User: The target is MAF1, a repressor of RNA polymerase III transcription, from Mucoromycota.

Target sequence: MKFLEYPNLEAINLALNFETPECRVHGRIEPYSCKAAGADKKLYKVIESKYDPSAQGILSPPDFDDVNSIRNIISPFGPMDQPASRKTLFYLIGTLNASFPDYDFADTKPEQFRKEPSVSIVVNSINATLLNLGNEQAVKELGLWEAINDLIDLEDSDVYSYNPESDSDPNDEEGGTLWSFNYFFFNRKLKRIVFFTMRGVSYGVITSEDGDMDDDNFSNTDDDQEGVGYPRKRSDMDDGYDDFVAGDMDML

Starting nanobody, numbered sequentially: QVQLVETGGGLVQPGGSLRLSCTASGFRVEFRNMHWVRQAPGKGLEWLSGIRLLSGVTFYADSVKGRFTISRDNAKNTLYLQMNSLQPDDTAVYFCAKEKKGIGSGVLDYWGQGTQVTVSS

Advisor: All structures and outcomes here are computed, and no experiment confirms them.

User: What happens on changing the binder's arginine 52 to leucine and leucine 53 to isoleucine?

Advisor: The pair is predicted to be deleterious, so the starting design remains the incumbent. In CDR2, Arg52 forms a salt bridge with target Glu146 and a hydrogen bond to the backbone of target Lys140; leucine can make neither. Ile53 still rests against the target, so losing arginine is the likelier cause.

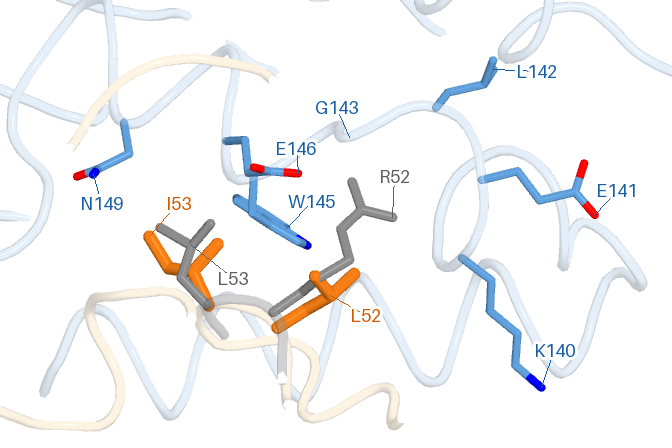
Arginine 52 to leucine and leucine 53 to isoleucine near Lys140 and Glu146, with old side chains gray, new ones orange and target residues blue. In every panel, a dashed line is a polar contact in that particular model; a bond that most other predictions lack is treated as absent in the text.

User: And phenylalanine 31 to leucine, arginine 32 to lysine and leucine 53 to glycine?

Advisor: This round is predicted to be strongly deleterious. The binder can no longer be placed reliably. Phe31 and Leu53 both supplied packing, and shrinking them plausibly removes too much, though their effects cannot be separated.

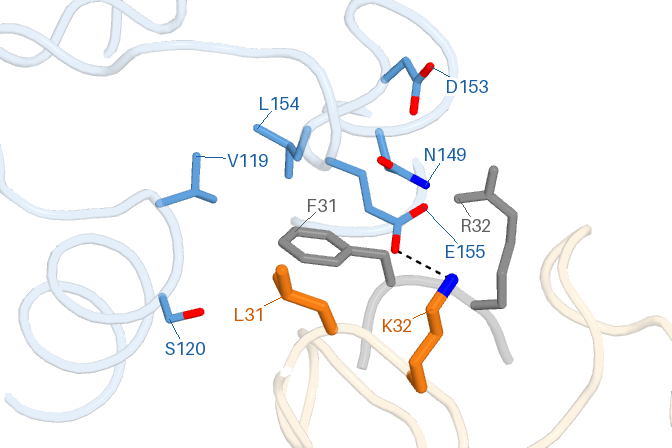
Phenylalanine 31 to leucine and arginine 32 to lysine near target Val119, Leu154 and Glu155.

User: What about phenylalanine 31 to glycine alone?

Advisor: The prediction is strongly deleterious, again without a trustworthy placement. This CDR1 ring lies against target Val119, Leu154 and Glu155. Glycine removes it and frees the backbone, so Phe31 appears to be an anchor.

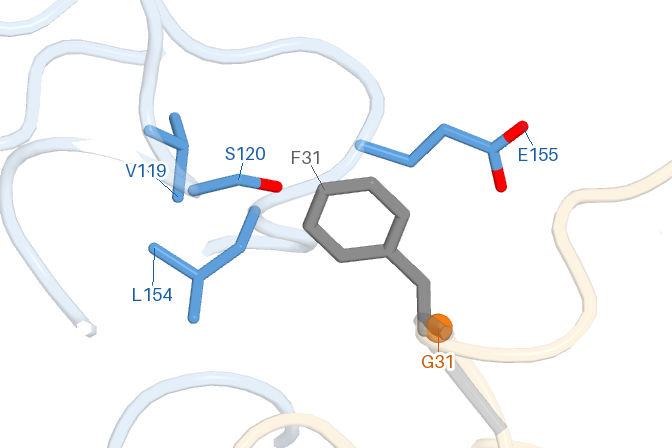
Phenylalanine 31 to glycine, overlaid on the incumbent's pose, near target Val119 and Leu154.

User: How do arginine 32 to lysine, leucine 54 to tyrosine and lysine 101 to asparagine fare?

Advisor: Together they are predicted to be deleterious. Tyr54 gains a hydrogen bond to target Ser120 but loses leucine's contact with target Trp145. In CDR3, the shorter, uncharged Asn101 drops the hydrogen bond to the target's Asn149 backbone. Either loss could matter.

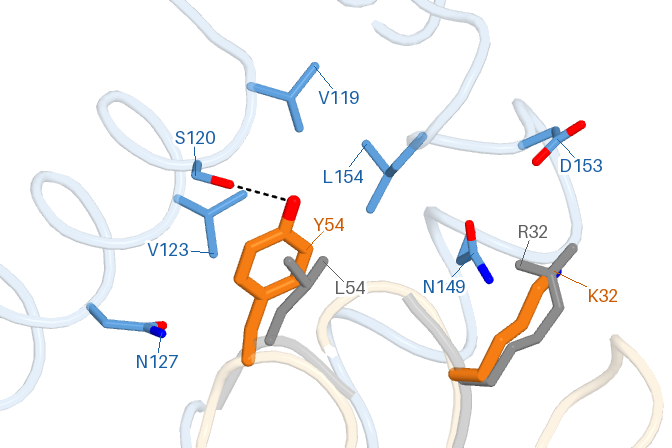
Leucine 54 to tyrosine and arginine 32 to lysine near target Ser120, Val123 and Asn149.

User: What about arginine 28 to lysine, arginine 32 to lysine and phenylalanine 59 to glutamine?

Advisor: These are predicted to be beneficial, and all enter the incumbent. Lys28 stays against target Glu155 without the earlier backbone hydrogen bond, while Lys32 and Gln59 make no lasting contact. The binder's Glu30 gains a hydrogen bond to target Ser120, which may help, but no single replacement can be credited.

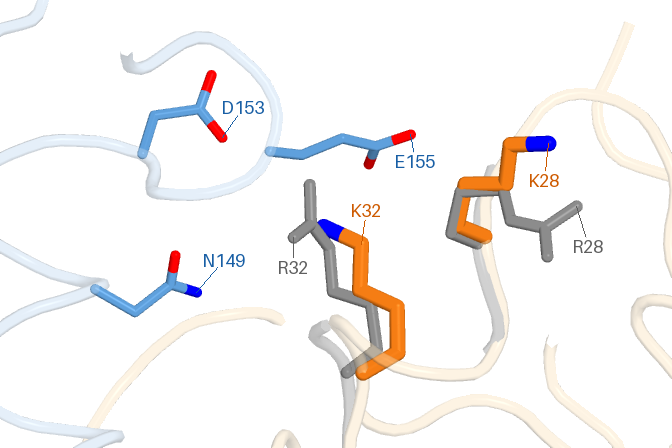
Arginines 28 and 32 to lysine near target Asp153 and Glu155.

User: And isoleucine 103 to tyrosine?

Advisor: Tyrosine is predicted to be beneficial and is carried forward. It keeps this CDR3 position's contacts with target Asn8, Glu146 and Ala147, reaches Gly143, and hydrogen-bonds to the Leu142 backbone. A broad ring with a polar tip seems to suit this patch.

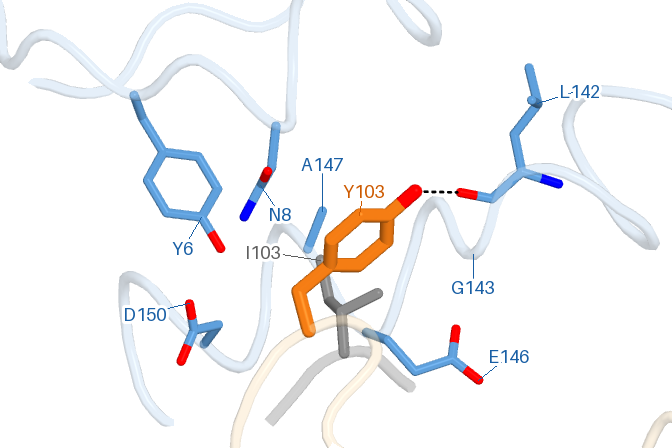
Isoleucine 103 to tyrosine near target Asn8, Leu142 and Gly143.

User: What does valine 57 to histidine do?

Advisor: It is predicted to be deleterious. Val57, in CDR2, leans on target Lys140, whereas histidine shifts to Val139. Compact valine may fit the lysine's hydrocarbon stem better.

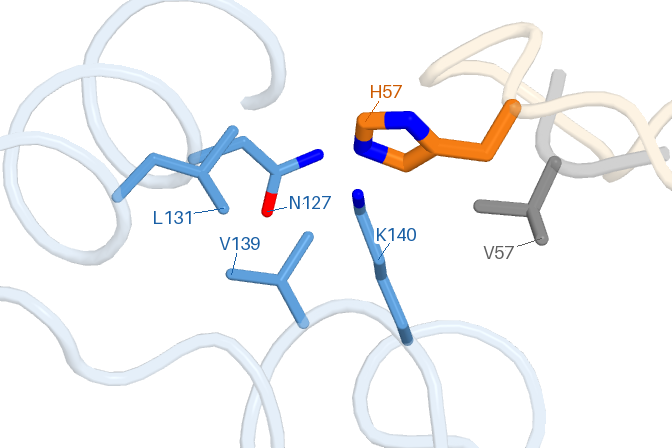
Valine 57 to histidine near target Val139 and Lys140.

User: How about lysine 101 to glycine with tyrosine 103 to glutamate?

Advisor: A deleterious effect is predicted. The hydrogen bonds to the backbones of target Asn149 and Leu142 disappear, along with the ring's packing. Glutamate also brings negative charge toward target Asp150, probably an added cost.

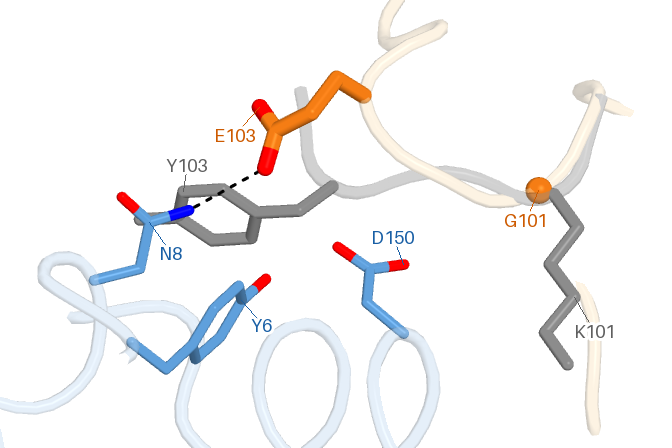
Lysine 101 to glycine and tyrosine 103 to glutamate near target Asn8 and Asp150, with the old binder overlaid on the new pose.

User: And lysine 28 to leucine, phenylalanine 31 to tyrosine and glycine 102 to alanine?

Advisor: The combination is predicted to be deleterious. Each position touches the same target residues as before, so the contacts do not explain the result.

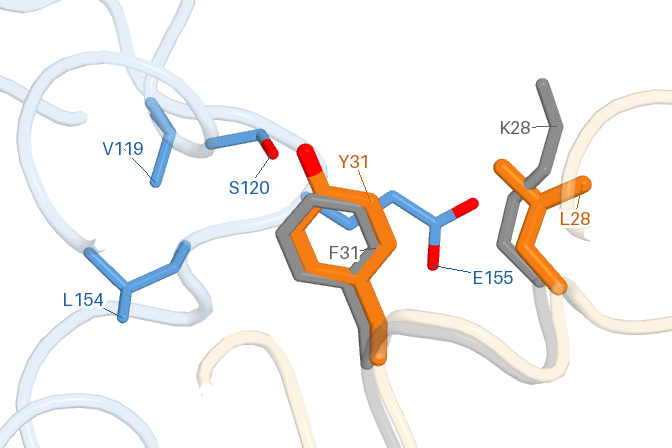
Lysine 28 to leucine and phenylalanine 31 to tyrosine near target Val119 and Glu155.

User: What follows from leucine 54 to glutamine?

Advisor: This replacement is predicted to be deleterious. Glutamine keeps target Val123 and exchanges Leu154 for Trp145. All are hydrophobic neighbours, which probably compensate a polar amide poorly for leaving water.

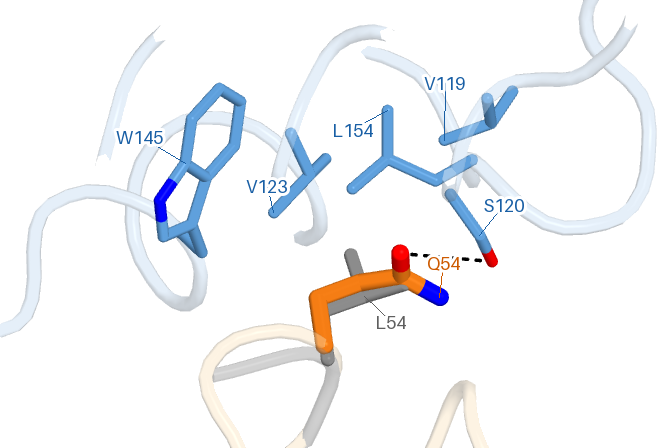
Leucine 54 to glutamine near target Val123, Trp145 and Leu154.

User: And glutamate 30 to threonine?

Advisor: Threonine is predicted to be deleterious. It only grazes target Ser120, apparently too short to keep glutamate's hydrogen bond.

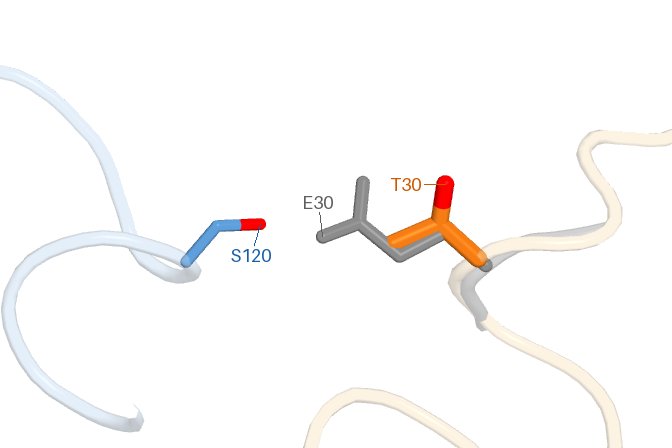
Glutamate 30 to threonine near target Ser120.

User: What about leucine 54 to phenylalanine with lysine 101 to arginine?

Advisor: The pair is predicted to be strongly beneficial and joins the incumbent. Phe54 sets a nonpolar ring against target Val123 and Trp145. Arg101, whose charged tip offers several donors, hydrogen-bonds to the backbones of target Asn149 and Asp150 and forms a salt bridge with Asp153. The binder's Lys28 and Phe31 also recover backbone hydrogen bonds. Both replacements look useful, but their shares are unknown.

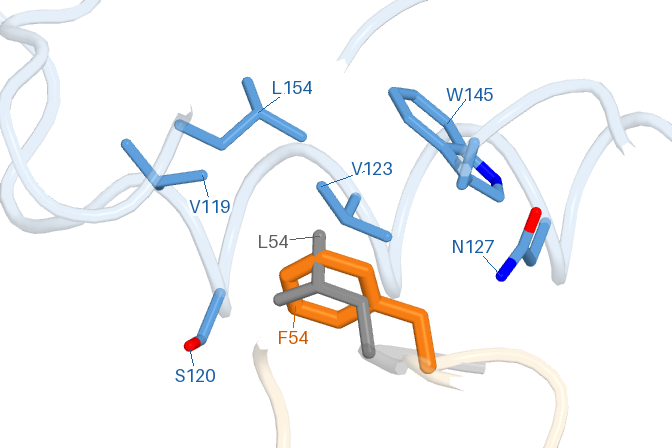
Leucine 54 to phenylalanine near target Val123 and Trp145.

User: How does tyrosine 103 to glutamine fare?

Advisor: The prediction is deleterious. Gln103 finds hydrogen bonds to target Tyr6 and Asp150, but gives up the ring's broad packing and its bond to target Leu142. The new polar contacts apparently cannot make up the difference.

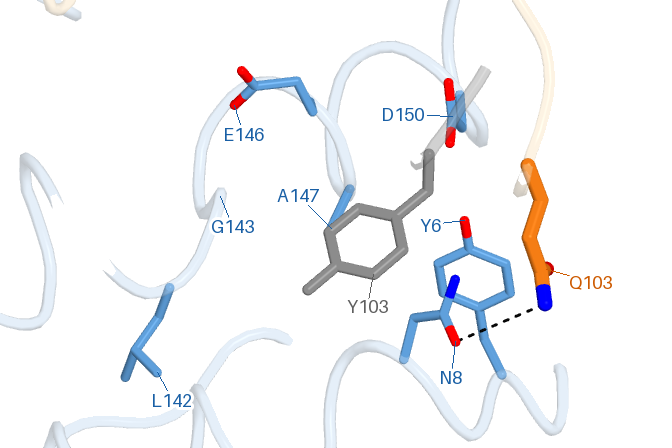
Tyrosine 103 to glutamine near target Tyr6, Leu142 and Asp150.

User: And valine 57 to glutamine?

Advisor: It is predicted to be deleterious. Glutamine still lies against target Lys140, and nearby binder residues even gain contacts, leaving no clear explanation. As with histidine, a larger, more polar side chain fares worse than valine.

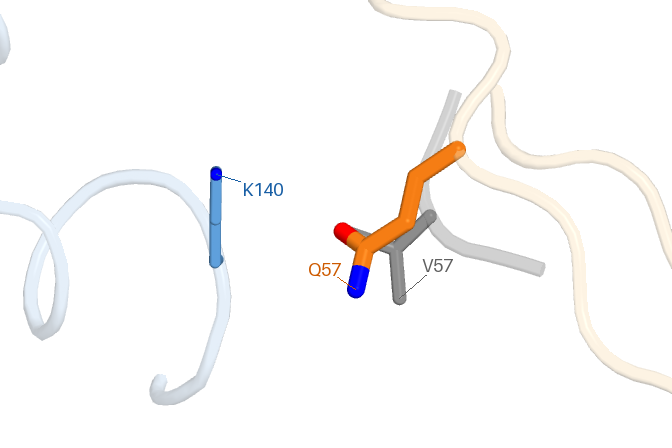
Valine 57 to glutamine near target Lys140.

User: What about glutamate 30 to threonine, asparagine 33 to aspartate and glycine 102 to serine?

Advisor: A strongly deleterious effect is predicted, and no dependable binding arrangement emerges. Thr30 is already unfavorable alone. Asp33 may add repulsion from target Glu146, which asparagine only brushed, but that is conjecture.

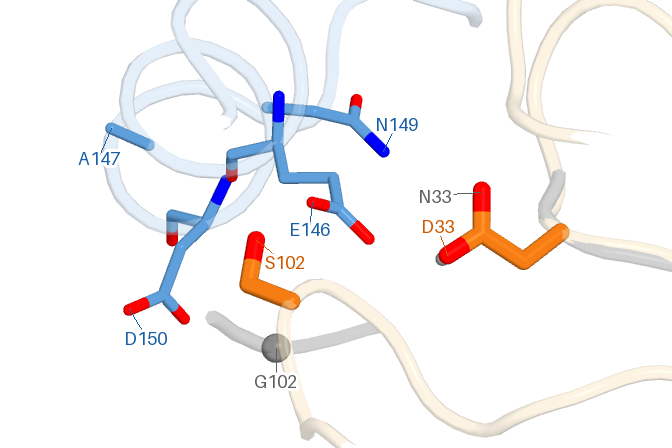
Asparagine 33 to aspartate and glycine 102 to serine, overlaid on the incumbent's pose, near target Glu146 and Asp150.

User: And valine 57 to aspartate with glycine 102 to leucine?

Advisor: This round is predicted to be strongly deleterious. Asp57 gains a salt bridge with target Lys140, yet the binder's Arg101 loses its hydrogen bonds to target Asn149 and Asp150. Bulky Leu102 may distort CDR3, although neither replacement is tested alone.

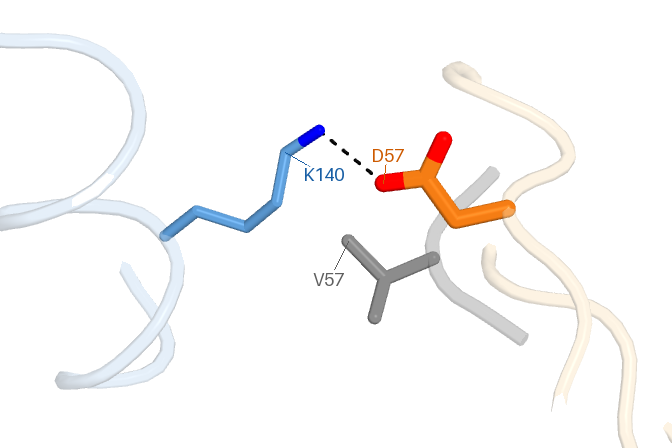
Valine 57 to aspartate near target Lys140.

User: Which design is best overall?

Advisor: The incumbent from round twelve, predicted to be far better than the start, with a confidently modelled interface. It carries Lys28, Lys32, Phe54, Gln59, Arg101 and Tyr103.

Final sequence: QVQLVETGGGLVQPGGSLRLSCTASGFKVEFKNMHWVRQAPGKGLEWLSGIRLFSGVTQYADSVKGRFTISRDNAKNTLYLQMNSLQPDDTAVYFCAKEKRGYGSGVLDYWGQGTQVTVSS

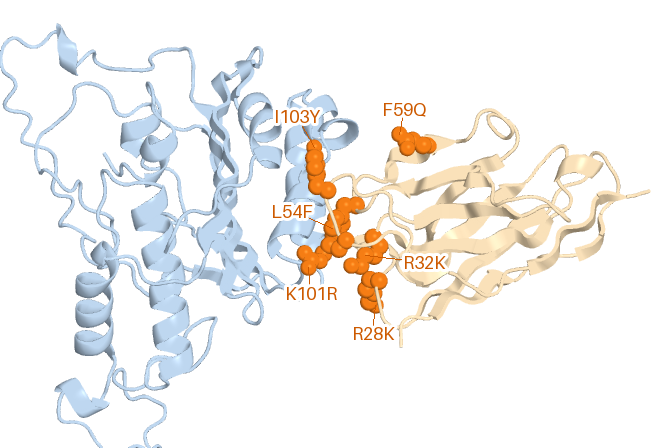
The final complex, with the target pale blue, the binder pale orange and changed side chains as orange spheres.

User: What does this target want from a binder?

Advisor: The predictions favor aromatic packing: binder Phe31 against target Val119 and Leu154, Phe54 against target Val123 and Trp145, and Tyr103 across target Asn8 and Ala147. They favor arginines at binder positions 52 and 101, which pair with target Glu146 and Asp153 while bonding to the target's backbone. Binder Glu30, reaching target Ser120, and compact Val57 complete the interface.

They disfavor removing the rings at 31 and 103, glutamine at 54, and polar replacements at 57. Gly102 is probably best kept, though it is only ever replaced alongside other residues. An extra hydrogen bond or salt bridge is not enough to expect a gain when existing contacts are lost.